Client: What is the target, and where is its site?

Consultant: It is an acylphosphatase from Planctomycetia. The site is mostly helical, with adjoining loops and strands, and mixes charged and hydrophobic side chains. All structures and binding effects here are computational predictions, not experimental measurements.

Client: The target sequence is: MIRRDVIYRGRVQGVGFRWTTNHIAKNFDVNGTVENRTDGTVYLVVEGQLEEVDAFMLAIKGRMKNNIKDVSVTDSTSSGNFGDFRVNY

The starting binder, a nanobody numbered sequentially along its chain, is: EVQLVESGGGLVQPGGSLRLSCAASGYIFSISSMGWYRQAPGKGREFVAAISRRGRTDYADSVKGRFTISRDNSKNTVYLQMNSLRAEDTAVYYCAAHEYGRVYTEYWGQGTQVTVSS

Structure prediction before any mutation:
Amino acid sequence: MIRRDVIYRGRVQGVGFRWTTNHIAKNFDVNGTVENRTDGTVYLVVEGQLEEVDAFMLAIKGRMKNNIKDVSVTDSTSSGNFGDFRVNY
Amino acid sequence: EVQLVESGGGLVQPGGSLRLSCAASGYIFSISSMGWYRQAPGKGREFVAAISRRGRTDYADSVKGRFTISRDNSKNTVYLQMNSLRAEDTAVYYCAAHEYGRVYTEYWGQGTQVTVSS
């Protein structure tokens, strides 16, 4: 089980990013949260097996490719603190 | 170093079918996902379909039910079966591959033209 903290930069707020991410998460065995930050970025926390997390992030990338200008990824060991995937408003 | 070679593009009438192939070669042990993007004139490159090493598939909404992605791991090749083609499917189709654990490290093919025209 791994954890990724991901910061998306670009035209990522007000474009359905959080909705799209949450919709995608229903098809993958992943837990965590997605939220808008006041600096205009989208912050994703995702936990799961490496292959599931990779596939989940690739699905986001595929749908939001033209909106994402930059991505920062921090890898860590899963905390086990998430039981589902949800949007933080 | 990973190389991707696409084939199977061409001219087809609306309602027709094409099958694209993408063969991967080189240092392929790090590849976890392969897929297809397309780019129409004057537009950005858009996602079409992807398949993971385990066979999990993902499709853009615009192609669901018409396109099928598949993978032959023995040949390190992915296929895109495109049925019920429409004029809006006209684009250069690019094969892409992504590294295991590093989804933003990507390899691209040269592209193959698909033209749907009566």

Call the best design so far the parent, from which each mutant is made. Tell me if R56→N with E106→T compromises binding.

Consultant: Yes, predicted binding is compromised. These positions lie in the binder's CDR2 and CDR3 loops, respectively. Neither design docks reliably, so contacts cannot explain the loss.

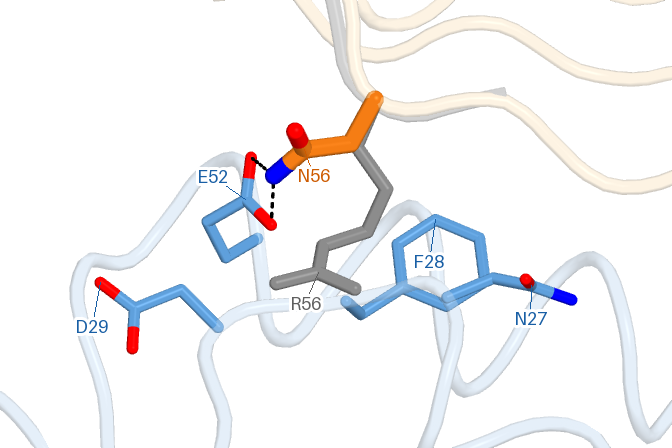
R56→N near target N27, F28, D29 and E52, with the old side chain overlaid in gray, the new one in orange and target residues in blue. The close-ups each come from a single predicted structure, whose polar contacts are dashed; only those that persist from model to model count as bonds in the text.

Client: Is binding gained or reduced with V103→S and E106→R in CDR3?

Consultant: Reduced, by prediction. The binder's placement remains uncertain, leaving the cause open, and the starting design stays the parent.

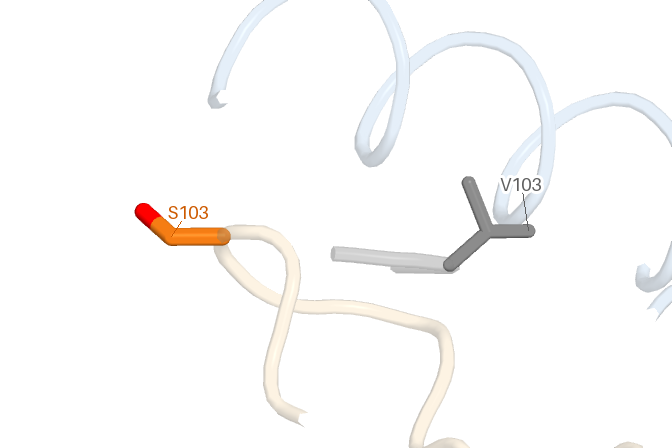
V103→S in overlay, with no target residue near enough to draw.

Client: Is the binder worse than the parent after Y100→K in CDR3?

Consultant: No, it is predicted to bind better, and becomes the parent. A defined pose emerges, with binder K100 against target L50. Lysine's positive tip plausibly suits the acidic neighbourhood of target E51 and D54.

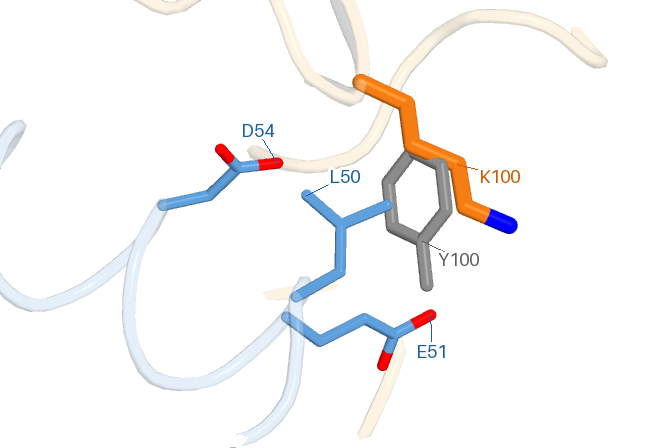
Y100→K beside target L50, E51 and D54.

Client: Is the effect of R56→V and Y104→P on affinity positive, negative, or null?

Consultant: Strongly negative, as modelled. In the parent, binder R56 forms a salt bridge with target E52, touches target F28 and hydrogen-bonds to the backbone of target N27. CDR3's Y104 rests against target K61 and V71. The mutant has no reliable pose. Valine cannot supply those polar bonds and proline constrains the backbone, so either could be responsible.

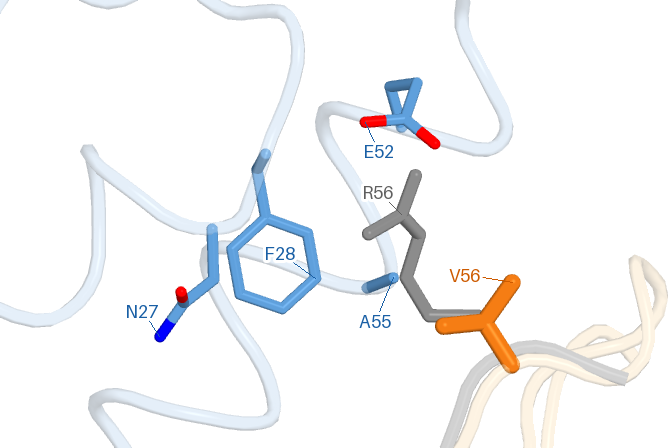
R56→V overlaid on the parent's pose, near target N27, F28, E52 and A55.

Client: True or false: relative to the parent, G101→A, V103→I and Y104→S would favor binding.

Consultant: False; they are expected to disfavor it heavily. The parent's G101 backbone bonds to target R4 and D54, V103 nestles against target D54, M57 and L58, and Y104 meets target K61 and V71. Docking becomes uncertain, perhaps because this CDR3 stretch is crowded in two places and stripped of a ring in another.

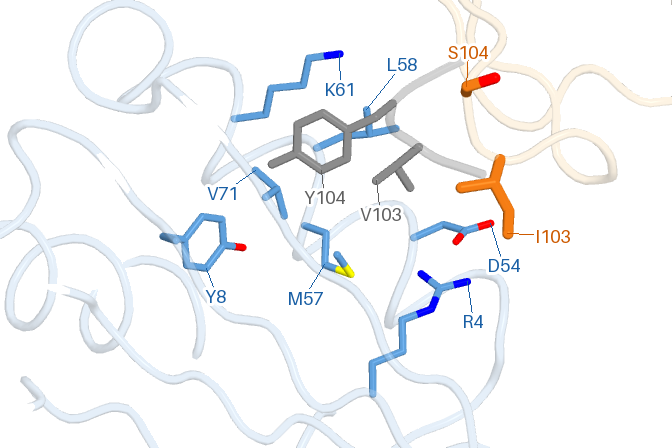
V103→I and Y104→S overlaid on the parent's pose, near target D54, M57, L58, K61 and V71.

Client: Do S33→A in CDR1 and T57→A in CDR2 make this a weaker binder?

Consultant: No, a far stronger one by prediction, and both carry forward. Binder S33 only grazes target L58, whereas A33 sits against target A55 and L58, a nonpolar patch likely to suit a methyl group. Binder A57 brushes target N27 and F28, where T57 has no consistent contact. Binder S32 gains a hydrogen bond to target D54, though binder R54 loses its salt bridge to target E51. Neither mutation can be credited alone.

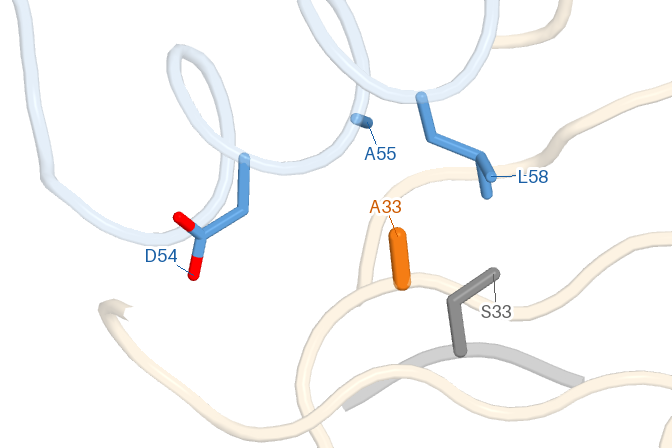
S33→A beside target D54, A55 and L58.

Client: Tell me if S52→M, R53→L and R56→P in CDR2 compromise binding.

Consultant: Yes, severely, in the model. Binder S52's hydrogen bond and R56's salt bridge to target E52 both disappear. M52 lies against target D54 and A55 instead, L53 loses hold of target E51, and P56 only skims target F28. The loop seems to need polar groups facing these glutamates.

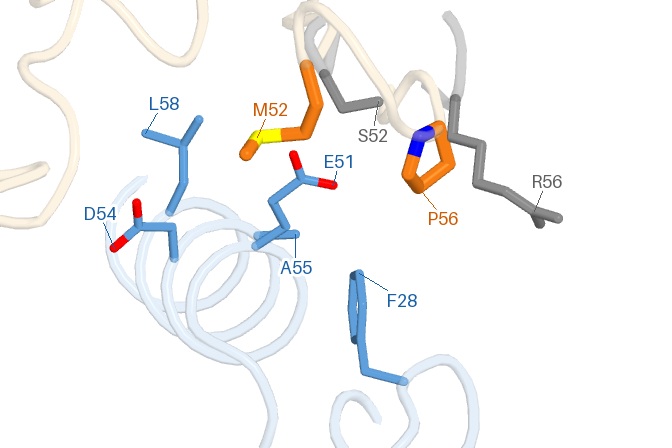
S52→M and R56→P in overlay, near target F28, E51, D54 and A55.

Client: Is binding gained or reduced with Y59→I in CDR2 and G101→R?

Consultant: Neither; predicted binding is about unchanged, and the parent stays. Binder positions 59 and 101 keep backbone hydrogen bonds to target R63 and D54, respectively, which may explain the tolerance for new side chains. R101 gives up the bond to target R4 but reaches target L50.

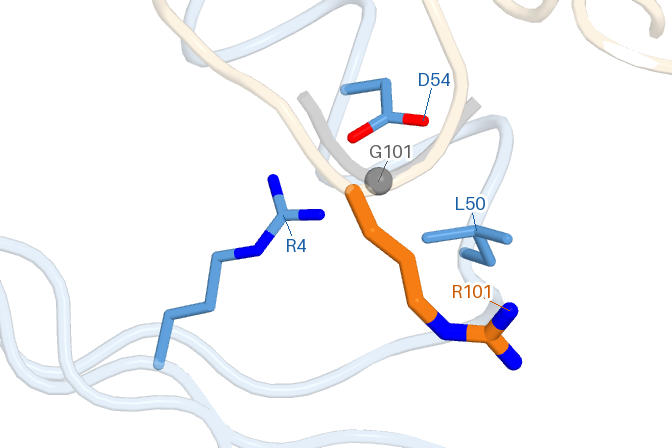
G101→R beside target R4, L50 and D54.

Client: Is the binder worse after G35→V in CDR1 and Y59→E?

Consultant: No, it is computed to bind about the same, so neither is kept. Binder V35 meets target L58 more fully, and E59 preserves the backbone bond to target R63. Possibly offsetting the gain, binder A50 leaves target L58, and binder R56 loses its salt bridge.

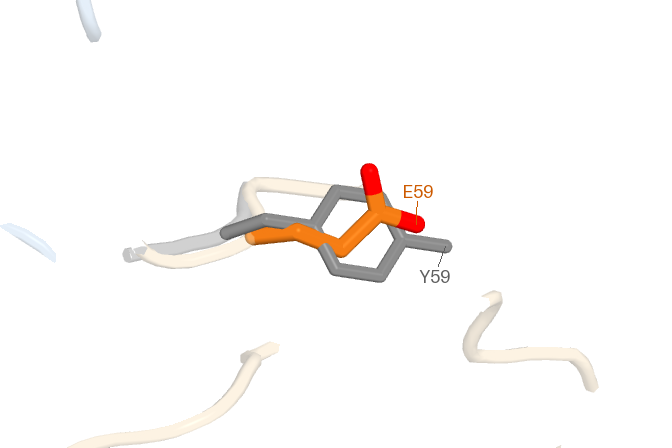
Y59→E, with no target residue near enough to draw.

Client: Is the effect of R56→N, H98→L and Y104→L positive, negative, or null?

Consultant: Positive for predicted affinity, making this the parent. Binder N56 stays against target F28 and trades the salt bridge for hydrogen bonds to target D29 and E52. In CDR3, position 98 shifts from target L58 to D54, while L104 keeps target V71 and adds a backbone bond to target K61. R56→N also appears in an earlier losing mutant, so its own contribution is unclear.

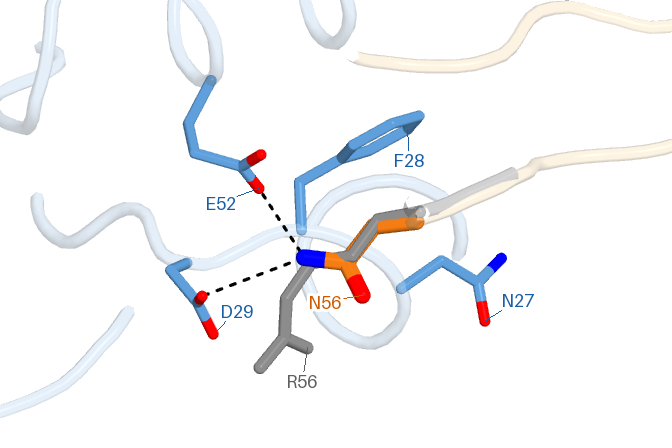
R56→N beside target N27, F28, D29 and E52.

Client: True or false: S32→Y, I51→L and V103→P would favor binding.

Consultant: False; they are predicted to disfavor it. In CDR1, Y32 leans on target L50 and E51 but forfeits serine's hydrogen bond to target D54. CDR2's position 51 stays marginal. P103 exchanges target D54 for target R4 and V73, and binder L104 loses its backbone bond. The new packing may not repay the lost bonds.

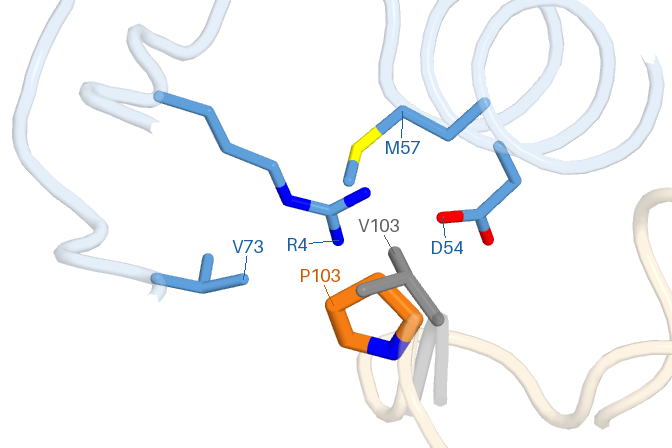
V103→P beside target R4, D54, M57 and V73.

Client: Do A50→I, N56→M and A57→M in CDR2 make a weaker binder?

Consultant: Yes, far weaker, as computed. Binder M56 cannot reproduce asparagine's hydrogen bonds to target D29 and E52. Position 50 shifts from target L58 and A59 to A55 and L58, and binder framework residues Y37 and F47 lose contact with target G62 and A59, respectively. Added bulk may be wedging the surfaces apart.

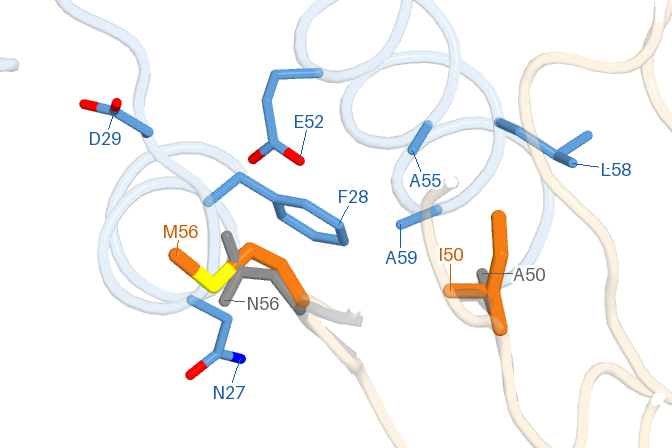
N56→M and A50→I near target F28, D29, E52, A55, L58 and A59.

Client: Tell me if I51→V with A57→F compromises binding.

Consultant: Yes, modelled binding suffers. Before and after, binder position 51 merely grazes target A55, and position 57 target N27 and F28. The contacts do not explain this loss.

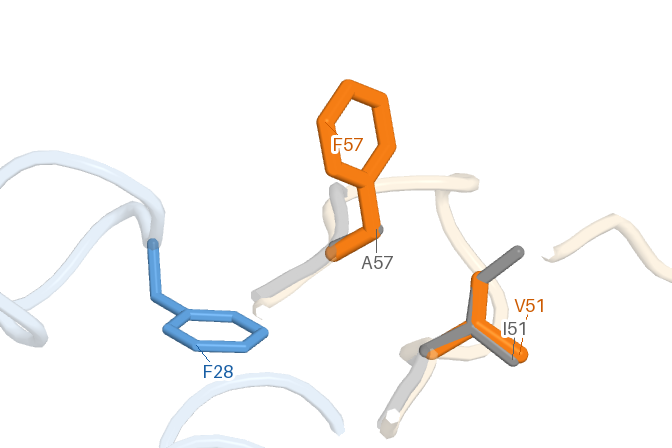
A57→F and I51→V with target F28.

Client: Is binding gained or reduced with S32→D and N56→S?

Consultant: Neither, by prediction, and the parent stays. Binder D32 replaces a hydrogen bond with a like charge beside target D54, and S56 bonds to target E52 but no longer D29. A new salt bridge from binder R54 to target E52 may compensate.

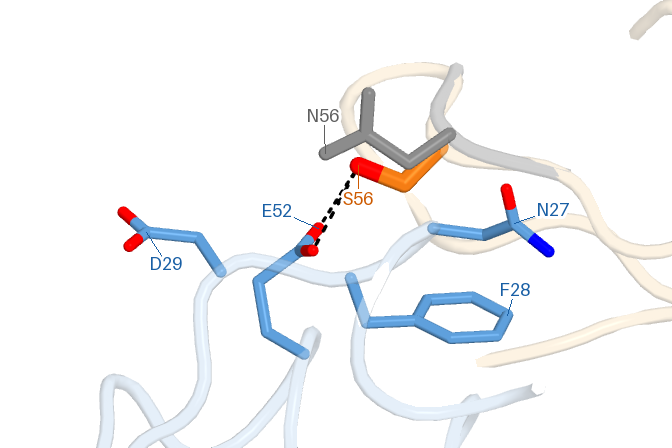
N56→S beside target N27, F28, D29 and E52.

Client: Is the binder worse after G35→N, S52→T and A57→P?

Consultant: Yes, it is expected to bind much worse. The parent's S52 touches target F28 and bonds to target E52, while its G35 and A57 hardly reach the target. The mutant cannot be placed reliably. Crowding or a proline-distorted CDR2 is possible, but the cause is unresolved.

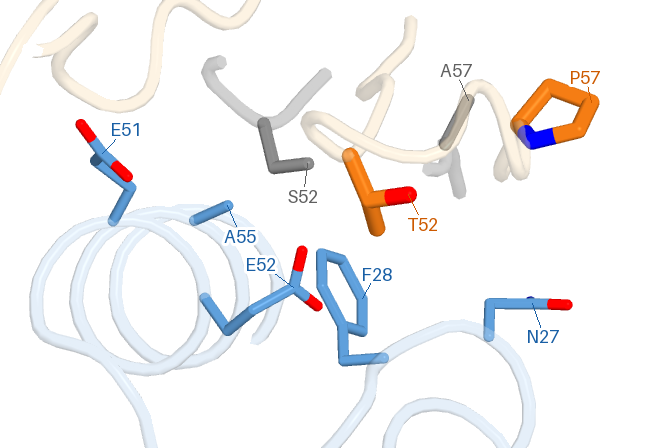
S52→T and A57→P overlaid near target N27, F28, E51, E52 and A55.

Client: Is the effect of E99→L and V103→P in CDR3 positive, negative, or null?

Consultant: Positive, in the prediction, and both are kept. Binder position 99 only skims target D54 either way, but removing its negative charge may ease repulsion. Position 103 moves from target D54 and M57 to R4, and binder L104 gains target V73, although binder G101 loses its bond to target D54. P103 also occurs in a losing mutant, so proline is no guarantee.

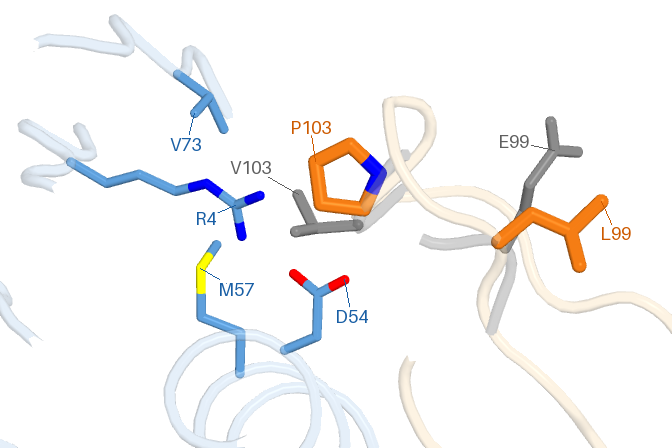
V103→P and E99→L near target R4, D54, M57 and V73.

Client: True or false: R53→Y and R54→H in CDR2 would favor binding.

Consultant: False; computed binding weakens. Binder Y53 still meets target E51, and H54 target E52. However, target D29 loses both its salt bridge with binder R54 and its hydrogen bond with binder N56. Shorter, mostly neutral histidine is probably a poor substitute for arginine here.

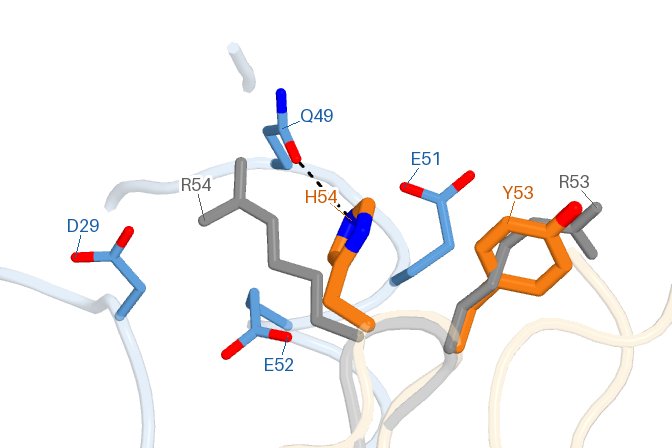
R54→H and R53→Y near target D29, Q49, E51 and E52.

Client: Which design is best overall?

Consultant: The one carrying S33→A, R56→N, T57→A, H98→L, E99→L, Y100→K, V103→P and Y104→L. It has a confidently modelled interface and far better predicted binding than the start.

Its sequence is: EVQLVESGGGLVQPGGSLRLSCAASGYIFSISAMGWYRQAPGKGREFVAAISRRGNADYADSVKGRFTISRDNSKNTVYLQMNSLRAEDTAVYYCAALLKGRPLTEYWGQGTQVTVSS

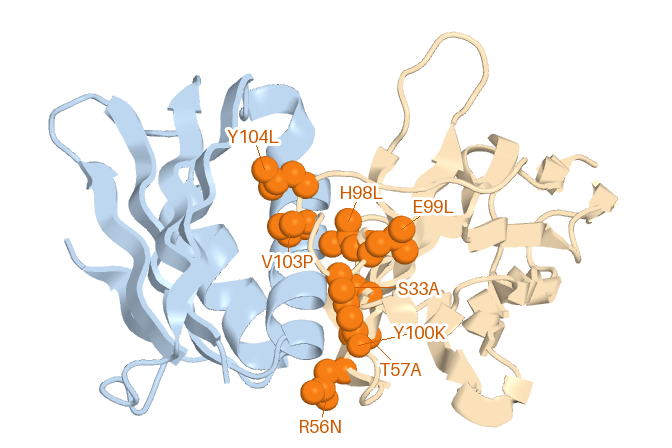
The final complex, with the target pale blue, the binder pale orange and the mutated side chains as orange spheres.

Client: What does this target want from a binder?

Consultant: The predictions favor positive charges and hydrogen-bond donors facing its acidic residues: binder K100 at target E51, R54 and N56 at target D29, S52 and N56 at target E52, and S32 at target D54. The basic side takes the opposite charge, with binder D58 and D61 at target R63, and E106 at target K61.

They also favor closely fitting nonpolar side chains: binder A33, A50, F47 and L98 over target A55, L58 and A59, P103 at target R4, and L104 at target V71 and V73. Binder position 59, which bonds through its backbone, tolerates variety.

They disfavor combinations that strip polar groups from binder positions 52 and 56, remove the arginines at 53 and 54, enlarge 50 and 57, or put proline at 56, 57 or 104. Because nearly all these mutations come in groups, each single-position preference remains an inference.